Mutations in a nanobody designed against a putative pterin-4-alpha-carbinolamine dehydratase from Paenibacillaceae

Target sequence: MGSQSVRLEPAVIDERLSELEGWERTDGQWIERVFRLNSFPAAIQWVNTIAEQAEVMNHHPRIVIDYKRVTVQLTTHDANGLTERDLFAARQFNARFETFG

Starting nanobody (VHH) sequence: QVQLQESGGGLVQPGGSLRLSCAASGSIGRIFLMGWYRQTPGNQRELVATILGSTTIKYADSLKGRFTISRENAENTVYLQMNSLKPEDTAIYYCKYEILETPTYIEDYWGQGTQVTVSS

Predicted starting complex, target first:
Amino acid sequence: MGSQSVRLEPAVIDERLSELEGWERTDGQWIERVFRLNSFPAAIQWVNTIAEQAEVMNHHPRIVIDYKRVTVQLTTHDANGLTERDLFAARQFNARFETFG
Amino acid sequence: QVQLQESGGGLVQPGGSLRLSCAASGSIGRIFLMGWYRQTPGNQRELVATILGSTTIKYADSLKGRFTISRENAENTVYLQMNSLKPEDTAIYYCKYEILETPTYIEDYWGQGTQVTVSS
């Protein structure tokens, strides 16, 4: 499904990010959120939960694990920037995090 | 579209067991989440259990390990094994599927519910 690979303008991204708790644009090409967990095992479990979601969406983030902190970064490589798929994934990660642990 | 059919409810004595199933049919996209909820009269539906993707399982804290959610690969069917049933488990049980309909859209589907009654 390539129909959702249209690169979004920065102003559109900024407007949409106002509804996405914890997500920031790092530049014109990436958004990220740092998830803070109560333990290292919880951080690993959260990473596995992200992985399950990414597989279903067929859209995969960059994940950095720093002990109890999990940084998730999203971009659409084929679009050299951000698309609706990145925003959708961020929303799904937020929704699942609310019920995590 | 997608249609959900629950089965396995009924009347059971305290301490008994029931196994609920929920089969999905129709034009099924990629399944994001499968789950069970329950509702008593005058209350909102409450979570019982979910499976996210294929292996990530969540249970309501109050169930204390008495219920087990599982799925059959390739069958689009989710199960709820309920053991050590108590009167407070009496409720209508609903299955829910979250299905990825497009790369950026998830649609929720609910079953019609199946009654579970636990009484002596």

The site was mostly helical, comprising target residues between Asn48 and Asn58 and between Glu84 and Thr99. In the starting binder, CDR1 lay against target Val56 and its surroundings, CDR2 hydrogen-bonded to target Glu52 and Thr99, and CDR3 met target Phe88 and Arg96. Residues are numbered sequentially along each chain, not by an antibody scheme. All structures and binding outcomes were computational predictions, and none was measured. Each mutant was made from the running best, initially the starting design, and compared with it.

Mutant 1. Y105M replaced a binder CDR3 tyrosine that only grazed target Phe88. In this variant, binding was predicted to be about as strong as in the running best. Met105 was just as marginal to the interface, suggesting that the aromatic ring had contributed little. The mutation was not kept.

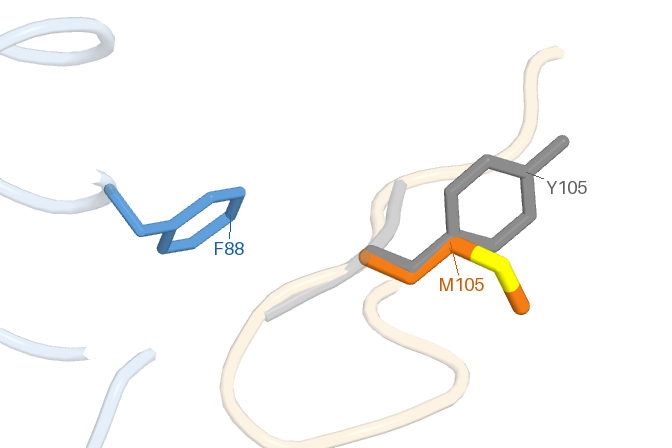
Y105M beside target Phe88, with the old side chain in gray, the new one in orange and target residues in blue. Each close-up shows one of several predicted models, with close polar atoms joined by dashes; the discussion ignores those that don't recur across predictions.

Mutant 2. T56V/T104V changed binder Thr56, which skimmed target Asn48, Thr49 and Glu52, and binder Thr104, which rested on target Gln4, Glu84, Arg85 and Phe88. The variant was predicted to be a stronger binder than the running best. Binder Val56 now lay against target Glu52, Val104 kept the threonine's partners, and binder Thr55 gained a backbone hydrogen bond to Glu52. Valine resembles threonine with a methyl in place of the hydroxyl, so it may have fitted the same spaces at a lower cost in shedding water. The two contributions were not separated, and both mutations were carried forward.

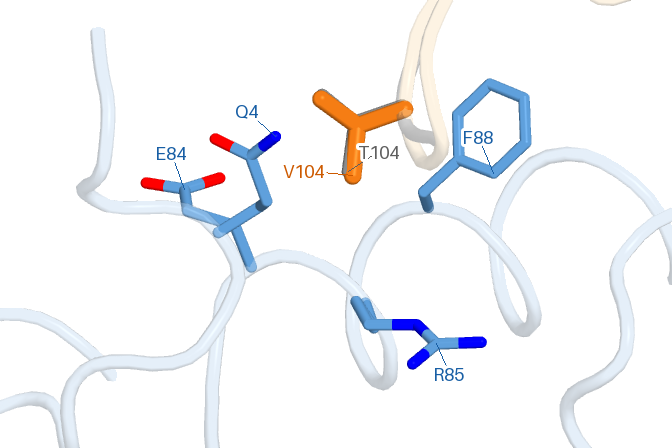
T104V with target Gln4, Glu84, Arg85 and Phe88.

Mutant 3. G53S added a side chain at binder Gly53 in CDR2, which made only glancing contact with target Glu52 and Val56. The computed outcome was strongly negative for binding, and the mutant could not be placed reliably on the target. Glycine's sparse contacts did not explain this. The loop may have needed a backbone conformation that favors glycine, or lacked room for even a small side chain.

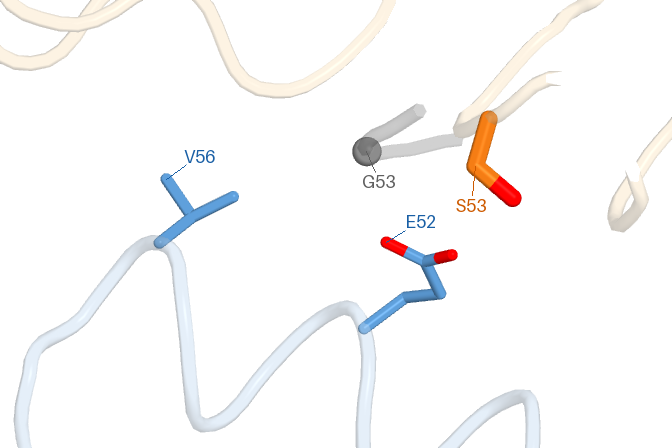
G53S laid onto the earlier design's pose, with target Glu52 and Val56.

Mutant 4. L100F enlarged binder Leu100, which sat against target Val56 and Phe88. The modelled complex was likely looser than with the running best. Phe100 kept both partners and reached target Met57, but binder Phe32 lost target Gln53 and Met57, and binder Thr55 lost its backbone hydrogen bond to target Glu52. The ring probably crowded its neighbors, a cost that new CDR2 contacts with target Thr49 and Glu52 did not offset.

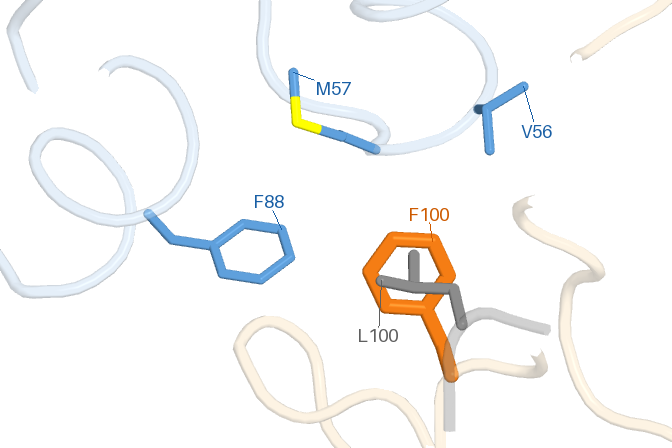
L100F with target Val56, Met57 and Phe88.

Mutant 5. L52D put a negative charge in place of binder Leu52, which leaned on target Gln53 and Arg96. The mutation sharply lowered predicted affinity, leaving no dependable binding arrangement. Although aspartate can pair with arginine, the leucine had probably served to cover the nonpolar stems of these target side chains. A short carboxylate would do that poorly and might also be repelled by target Glu52.

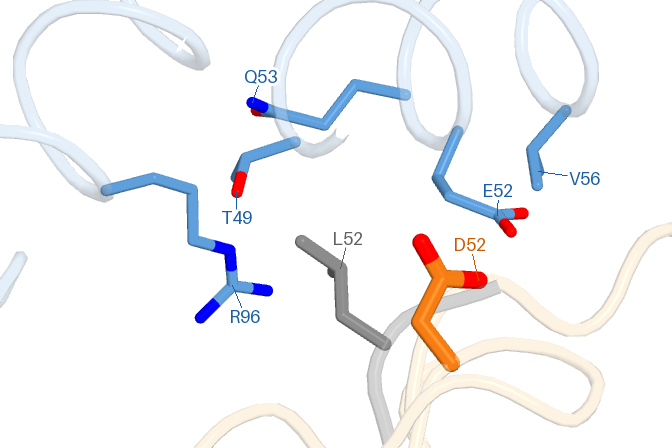
L52D superimposed on the earlier design's pose, with target Thr49, Glu52, Gln53, Val56 and Arg96.

Mutant 6. L52K/G53P/P103K altered binder Leu52, next to target Gln53 and Arg96; Gly53, lightly touching target Glu52 and Val56; and Pro103, against target Gln4. Binding was predicted to be far weaker than in the running best, and no convincing complex emerged. Lysine would bring a positive charge near target Arg96, and proline would restrict the CDR2 backbone. Positions 52 and 53 had each proved sensitive alone, so nothing could be concluded about P103K.

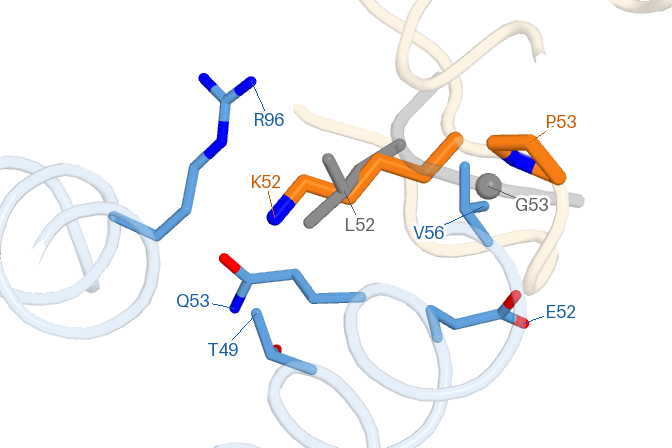
L52K and G53P laid onto the earlier design's pose, with target Thr49, Glu52, Gln53, Val56 and Arg96.

Mutant 7. F32L/L100G shrank binder Phe32, which spanned target Gln53, Val56, Met57, Gln92 and Arg96, and removed the side chain of binder Leu100 from target Val56 and Phe88. The variant was computed to be a much weaker binder than the running best. Its position on the target was uncertain. Together the mutations may have stripped too much cover from the hydrophobic patch, but this mutant alone could not show which mattered more.

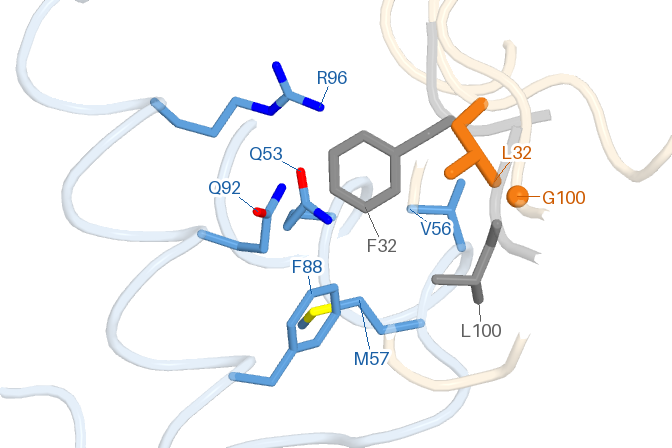
F32L and L100G with target Gln53, Val56, Met57, Phe88, Gln92 and Arg96.

Mutant 8. T55R replaced binder Thr55, which hydrogen-bonded to target Glu52 through both side chain and backbone. The computed outcome was essentially flat for binding. Arg55 formed a salt bridge with Glu52 in place of those bonds, apparently trading one polar interaction for another of similar value. Threonine was retained.

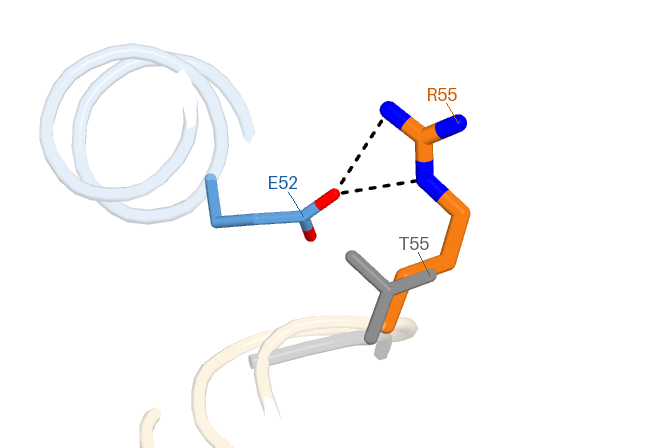
T55R with target Glu52.

Mutant 9. F32S/L33F/L100P changed binder Phe32, with its broad footprint around target Val56 and Met57; Leu33, which brushed target Arg96; and Leu100, on target Val56 and Phe88. The predicted complex was likely looser than with the running best. Phe33 settled against Arg96 and CDR2 gained some contact, but Ser32 and Pro100 touched only target Val56. Binder Arg30 also lost its hydrogen bonds to the backbone of target Glu55 and Val56. Reduced hydrophobic cover and the loss of this anchor probably outweighed the gains, though no single mutation could be blamed.

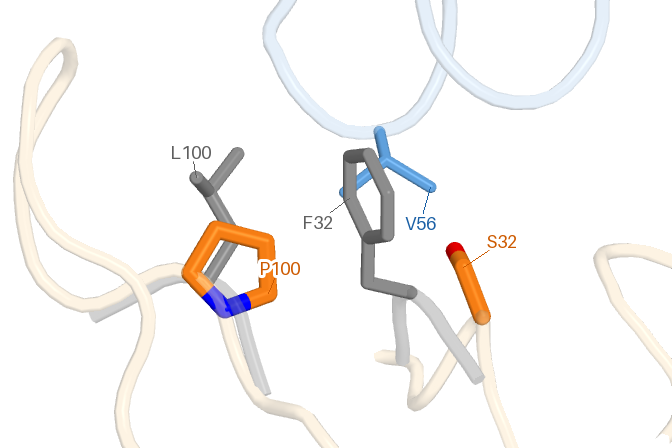
F32S and L100P with target Val56, the old binder laid onto the new pose.

Mutant 10. L100S substituted a small polar residue for binder Leu100, the partner of target Val56 and Phe88. This greatly lowered predicted affinity. Ser100 made no consistent contact with the target. Binder Phe32 picked up Phe88 but lost target Gln92, and binder Arg30 lost its bond to the target Glu55 backbone. Taken with L100F, the result suggested that position 100 needed a hydrophobic side chain of about leucine's size.

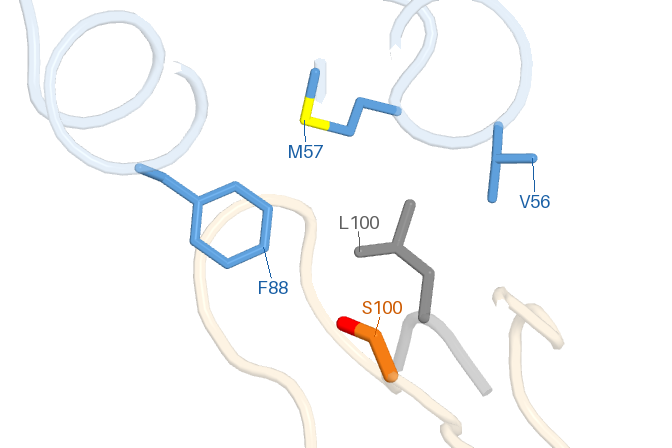
L100S with target Val56, Met57 and Phe88.

Mutant 11. S54K/Y105H/I106V changed binder Ser54, whose backbone hydrogen-bonded to target Glu52; Tyr105, at the fringe of target Phe88; and Ile106, against target Phe88 and Gln92. Binding was predicted to be stronger than in the running best. Lys54 preserved the backbone bond, His105 remained peripheral, and Val106 kept Phe88 while giving up Gln92. Binder Phe32 now reached Phe88 as well. The lysine may have complemented the acidic surface around Glu52, though no salt bridge was seen, or the smaller valine may have eased packing. Credit could not be divided, and all three mutations were carried forward.

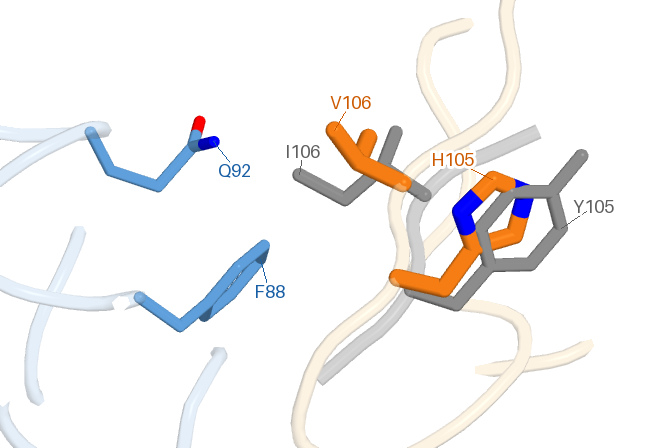
I106V and Y105H with target Phe88 and Gln92.

Mutant 12. F32Y/T55S/H105P altered binder Phe32, then touching target Gln53, Val56, Met57, Phe88 and Gln92; Thr55, hydrogen-bonded to target Glu52; and His105, just within reach of Phe88. The variant was predicted to be a far weaker binder than the running best, with no trustworthy docked structure. Positions 55 and 105 had accepted other residues, which cast some suspicion on the tyrosine hydroxyl in a largely nonpolar space. Distortion of CDR3 by proline was also plausible.

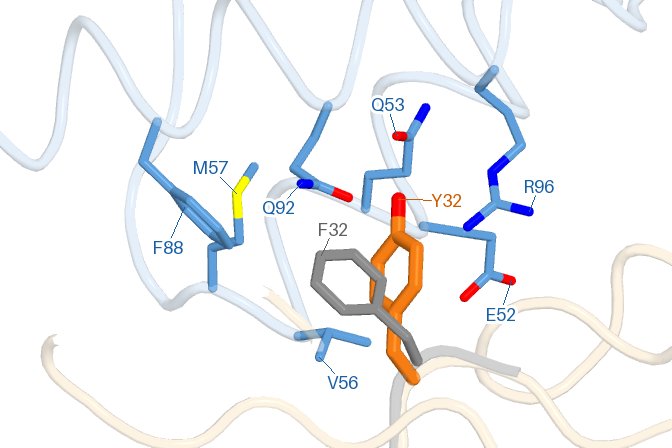
F32Y overlaid on the earlier design's pose, with target Glu52, Gln53, Val56, Met57, Phe88, Gln92 and Arg96.

Mutant 13. V104H/V106A replaced binder Val104, which lay on target Gln4, Glu84, Arg85 and Phe88, and binder Val106, also on Phe88. The computed outcome was negative for binding. His104 retained only Gln4 and Phe88, Ala106 scarcely reached Phe88, and binder Phe32 lost target Gln92. The compact, branched valines had probably fitted this helix better than a polar ring and a lone methyl did.

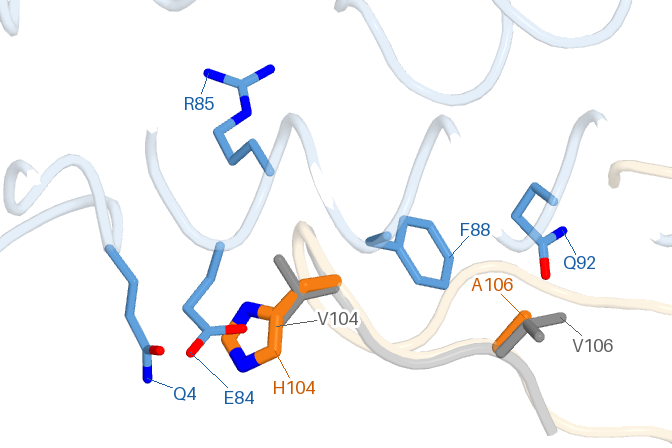
V104H and V106A with target Gln4, Glu84, Arg85, Phe88 and Gln92.

Mutant 14. I31F enlarged binder Ile31 in CDR1, which had only slight contact with target Val56. The modelled complex was likely looser than with the running best. Phe31 was equally peripheral, and binder Leu52 gained contact with target Glu52. These contacts did not account for the loss, which may have reflected a change in the shape of CDR1.

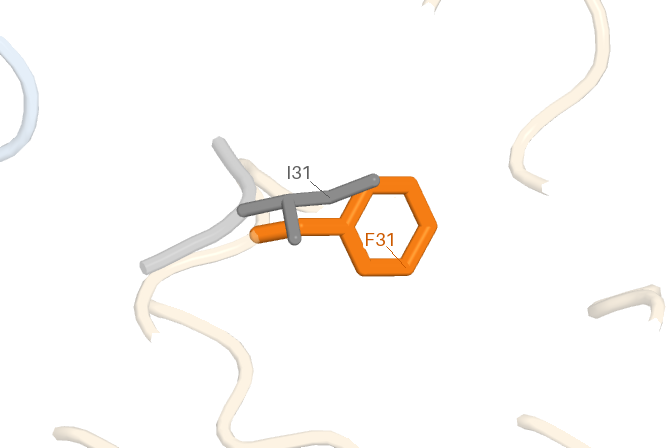
I31F, with no target residue close enough to be drawn.

Mutant 15. E98V/H105V changed binder Glu98, which formed a salt bridge with target Arg96, and binder His105, which grazed target Phe88. The pair lowered predicted affinity severely, and the binding mode could not be established. Valine cannot pair with arginine, and position 105 had accommodated tyrosine, methionine and histidine. Loss of the salt bridge was therefore the likelier cause, although it was not tested alone.

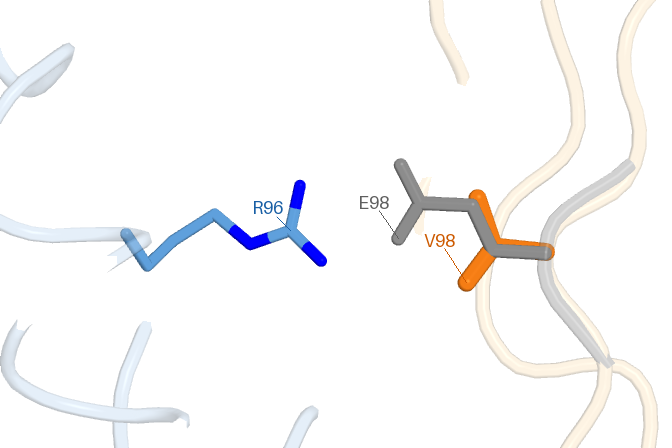
E98V laid onto the earlier design's pose, with target Arg96.

Mutant 16. G53Y/T55I/E98K replaced binder Gly53, close to target Glu52 and Val56; Thr55, hydrogen-bonded to target Glu52; and Glu98, paired with target Arg96. Binding was computed to be much weaker than in the running best, and no reliable complex was obtained. Each mutation offered a possible reason: tyrosine added bulk where even serine had been disfavored, isoleucine removed a hydrogen-bonding hydroxyl, and lysine set a positive charge opposite Arg96.

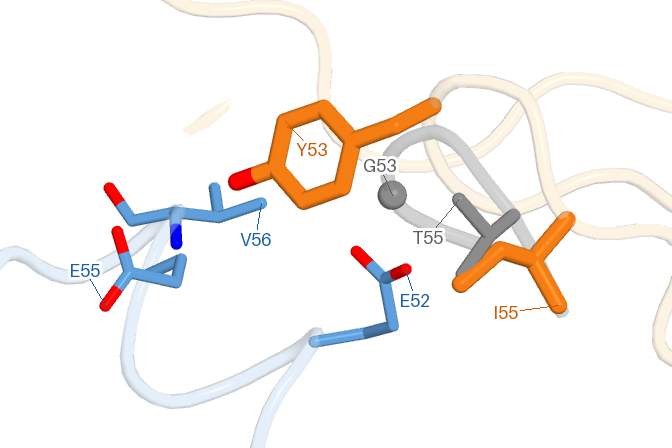
T55I and G53Y superimposed on the earlier design's pose, with target Glu52, Glu55 and Val56.

Mutant 17. F32L exchanged binder Phe32, in contact with target Gln53, Val56, Met57, Phe88 and Gln92, for leucine. The variant was predicted to be a stronger binder than the running best. Leu32 touched only Gln53 and Val56, while binder Leu52 shifted from target Gln53 to target Glu52. The smaller footprint did not itself explain the gain, but a less bulky hydrophobic residue may have let the loops seat more comfortably. The result also implicated L100G in mutant 7, although that mutant had a different background. F32L was carried forward.

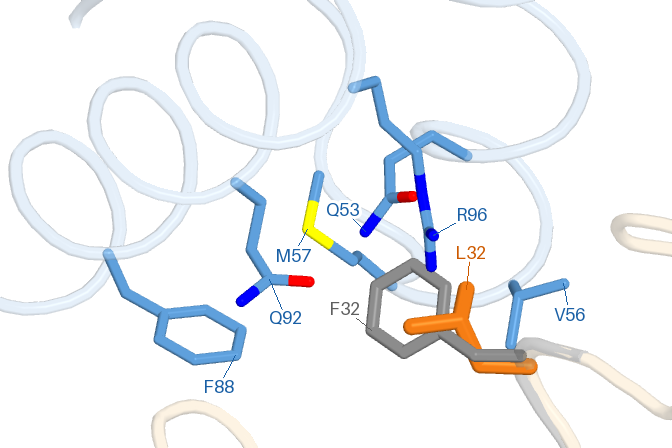
F32L with target Gln53, Val56, Met57, Phe88, Gln92 and Arg96.

Mutant 18. I31T/L32Y/L52K altered binder Ile31, at the edge of target Val56; Leu32, against target Gln53 and Val56; and Leu52, against target Thr49, Glu52 and Arg96. The computed outcome was strongly negative for binding, and the mutant found no well-defined position on the target. Tyr32 and Lys52 had each appeared in an earlier mutant with a similar outcome. Added bulk at 32 and charge at 52 were thus plausible causes, but neither was isolated.

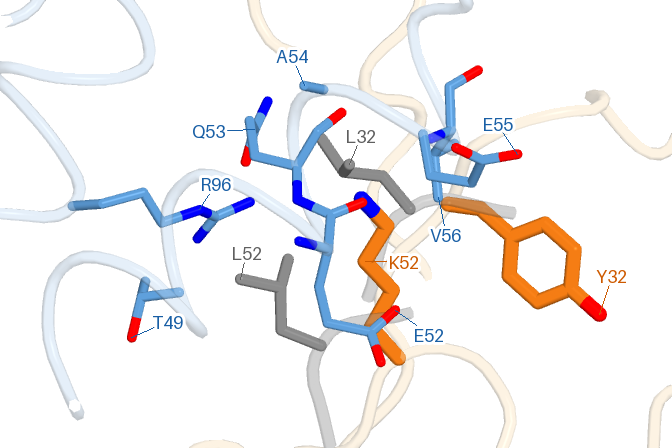
L52K and L32Y laid onto the earlier design's pose, with target Thr49, Glu52, Gln53, Ala54, Glu55, Val56 and Arg96.

The best design overall was mutant 17, which carried F32L/S54K/T56V/T104V/Y105H/I106V. It was predicted to bind far better than the starting nanobody, and its interface was modelled with moderate confidence.

Final sequence: QVQLQESGGGLVQPGGSLRLSCAASGSIGRILLMGWYRQTPGNQRELVATILGKTVIKYADSLKGRFTISRENAENTVYLQMNSLKPEDTAIYYCKYEILETPVHVEDYWGQGTQVTVSS

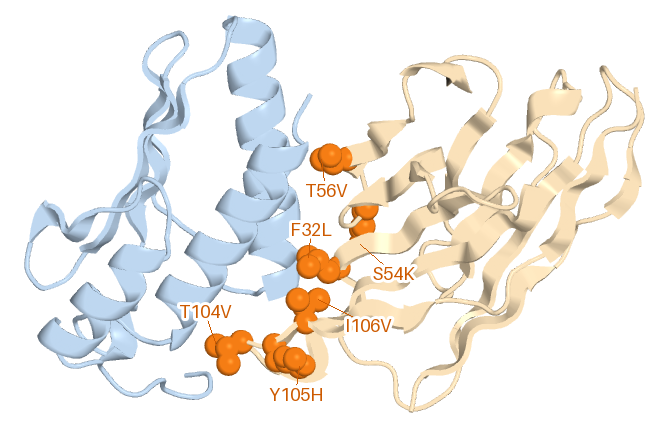
The final complex, with the target in pale blue, the binder in pale orange and side chains that differ from the start as orange spheres.

The predictions favored medium-sized aliphatic side chains over the target's hydrophobic patch of Val56, Met57 and Phe88. Binder Leu100 was preferred to both phenylalanine and serine, leucine was preferred to phenylalanine at 32, and valines at 104 and 106 suited the surface around Phe88. In CDR2, the predictions favored leucine at 52 and glycine at 53, with valine at 56 introduced as part of a favorable pair.

Polar contacts surrounded this core. Binder Glu98 paired with target Arg96, while the backbone of Lys54 and either threonine or arginine at 55 engaged target Glu52. Binder Arg30 and Lys58 hydrogen-bonded to the target backbone at Glu55 and Val56 and at Thr99, respectively, but were never mutated. Position 105 appeared comparatively permissive. The predictions argued against charge at 52, a side chain at 53, phenylalanine at 31, and small or aromatic residues at 100. On the less direct evidence of combined mutations, they also argued against tyrosine at 32 and loss of the negative charge at 98.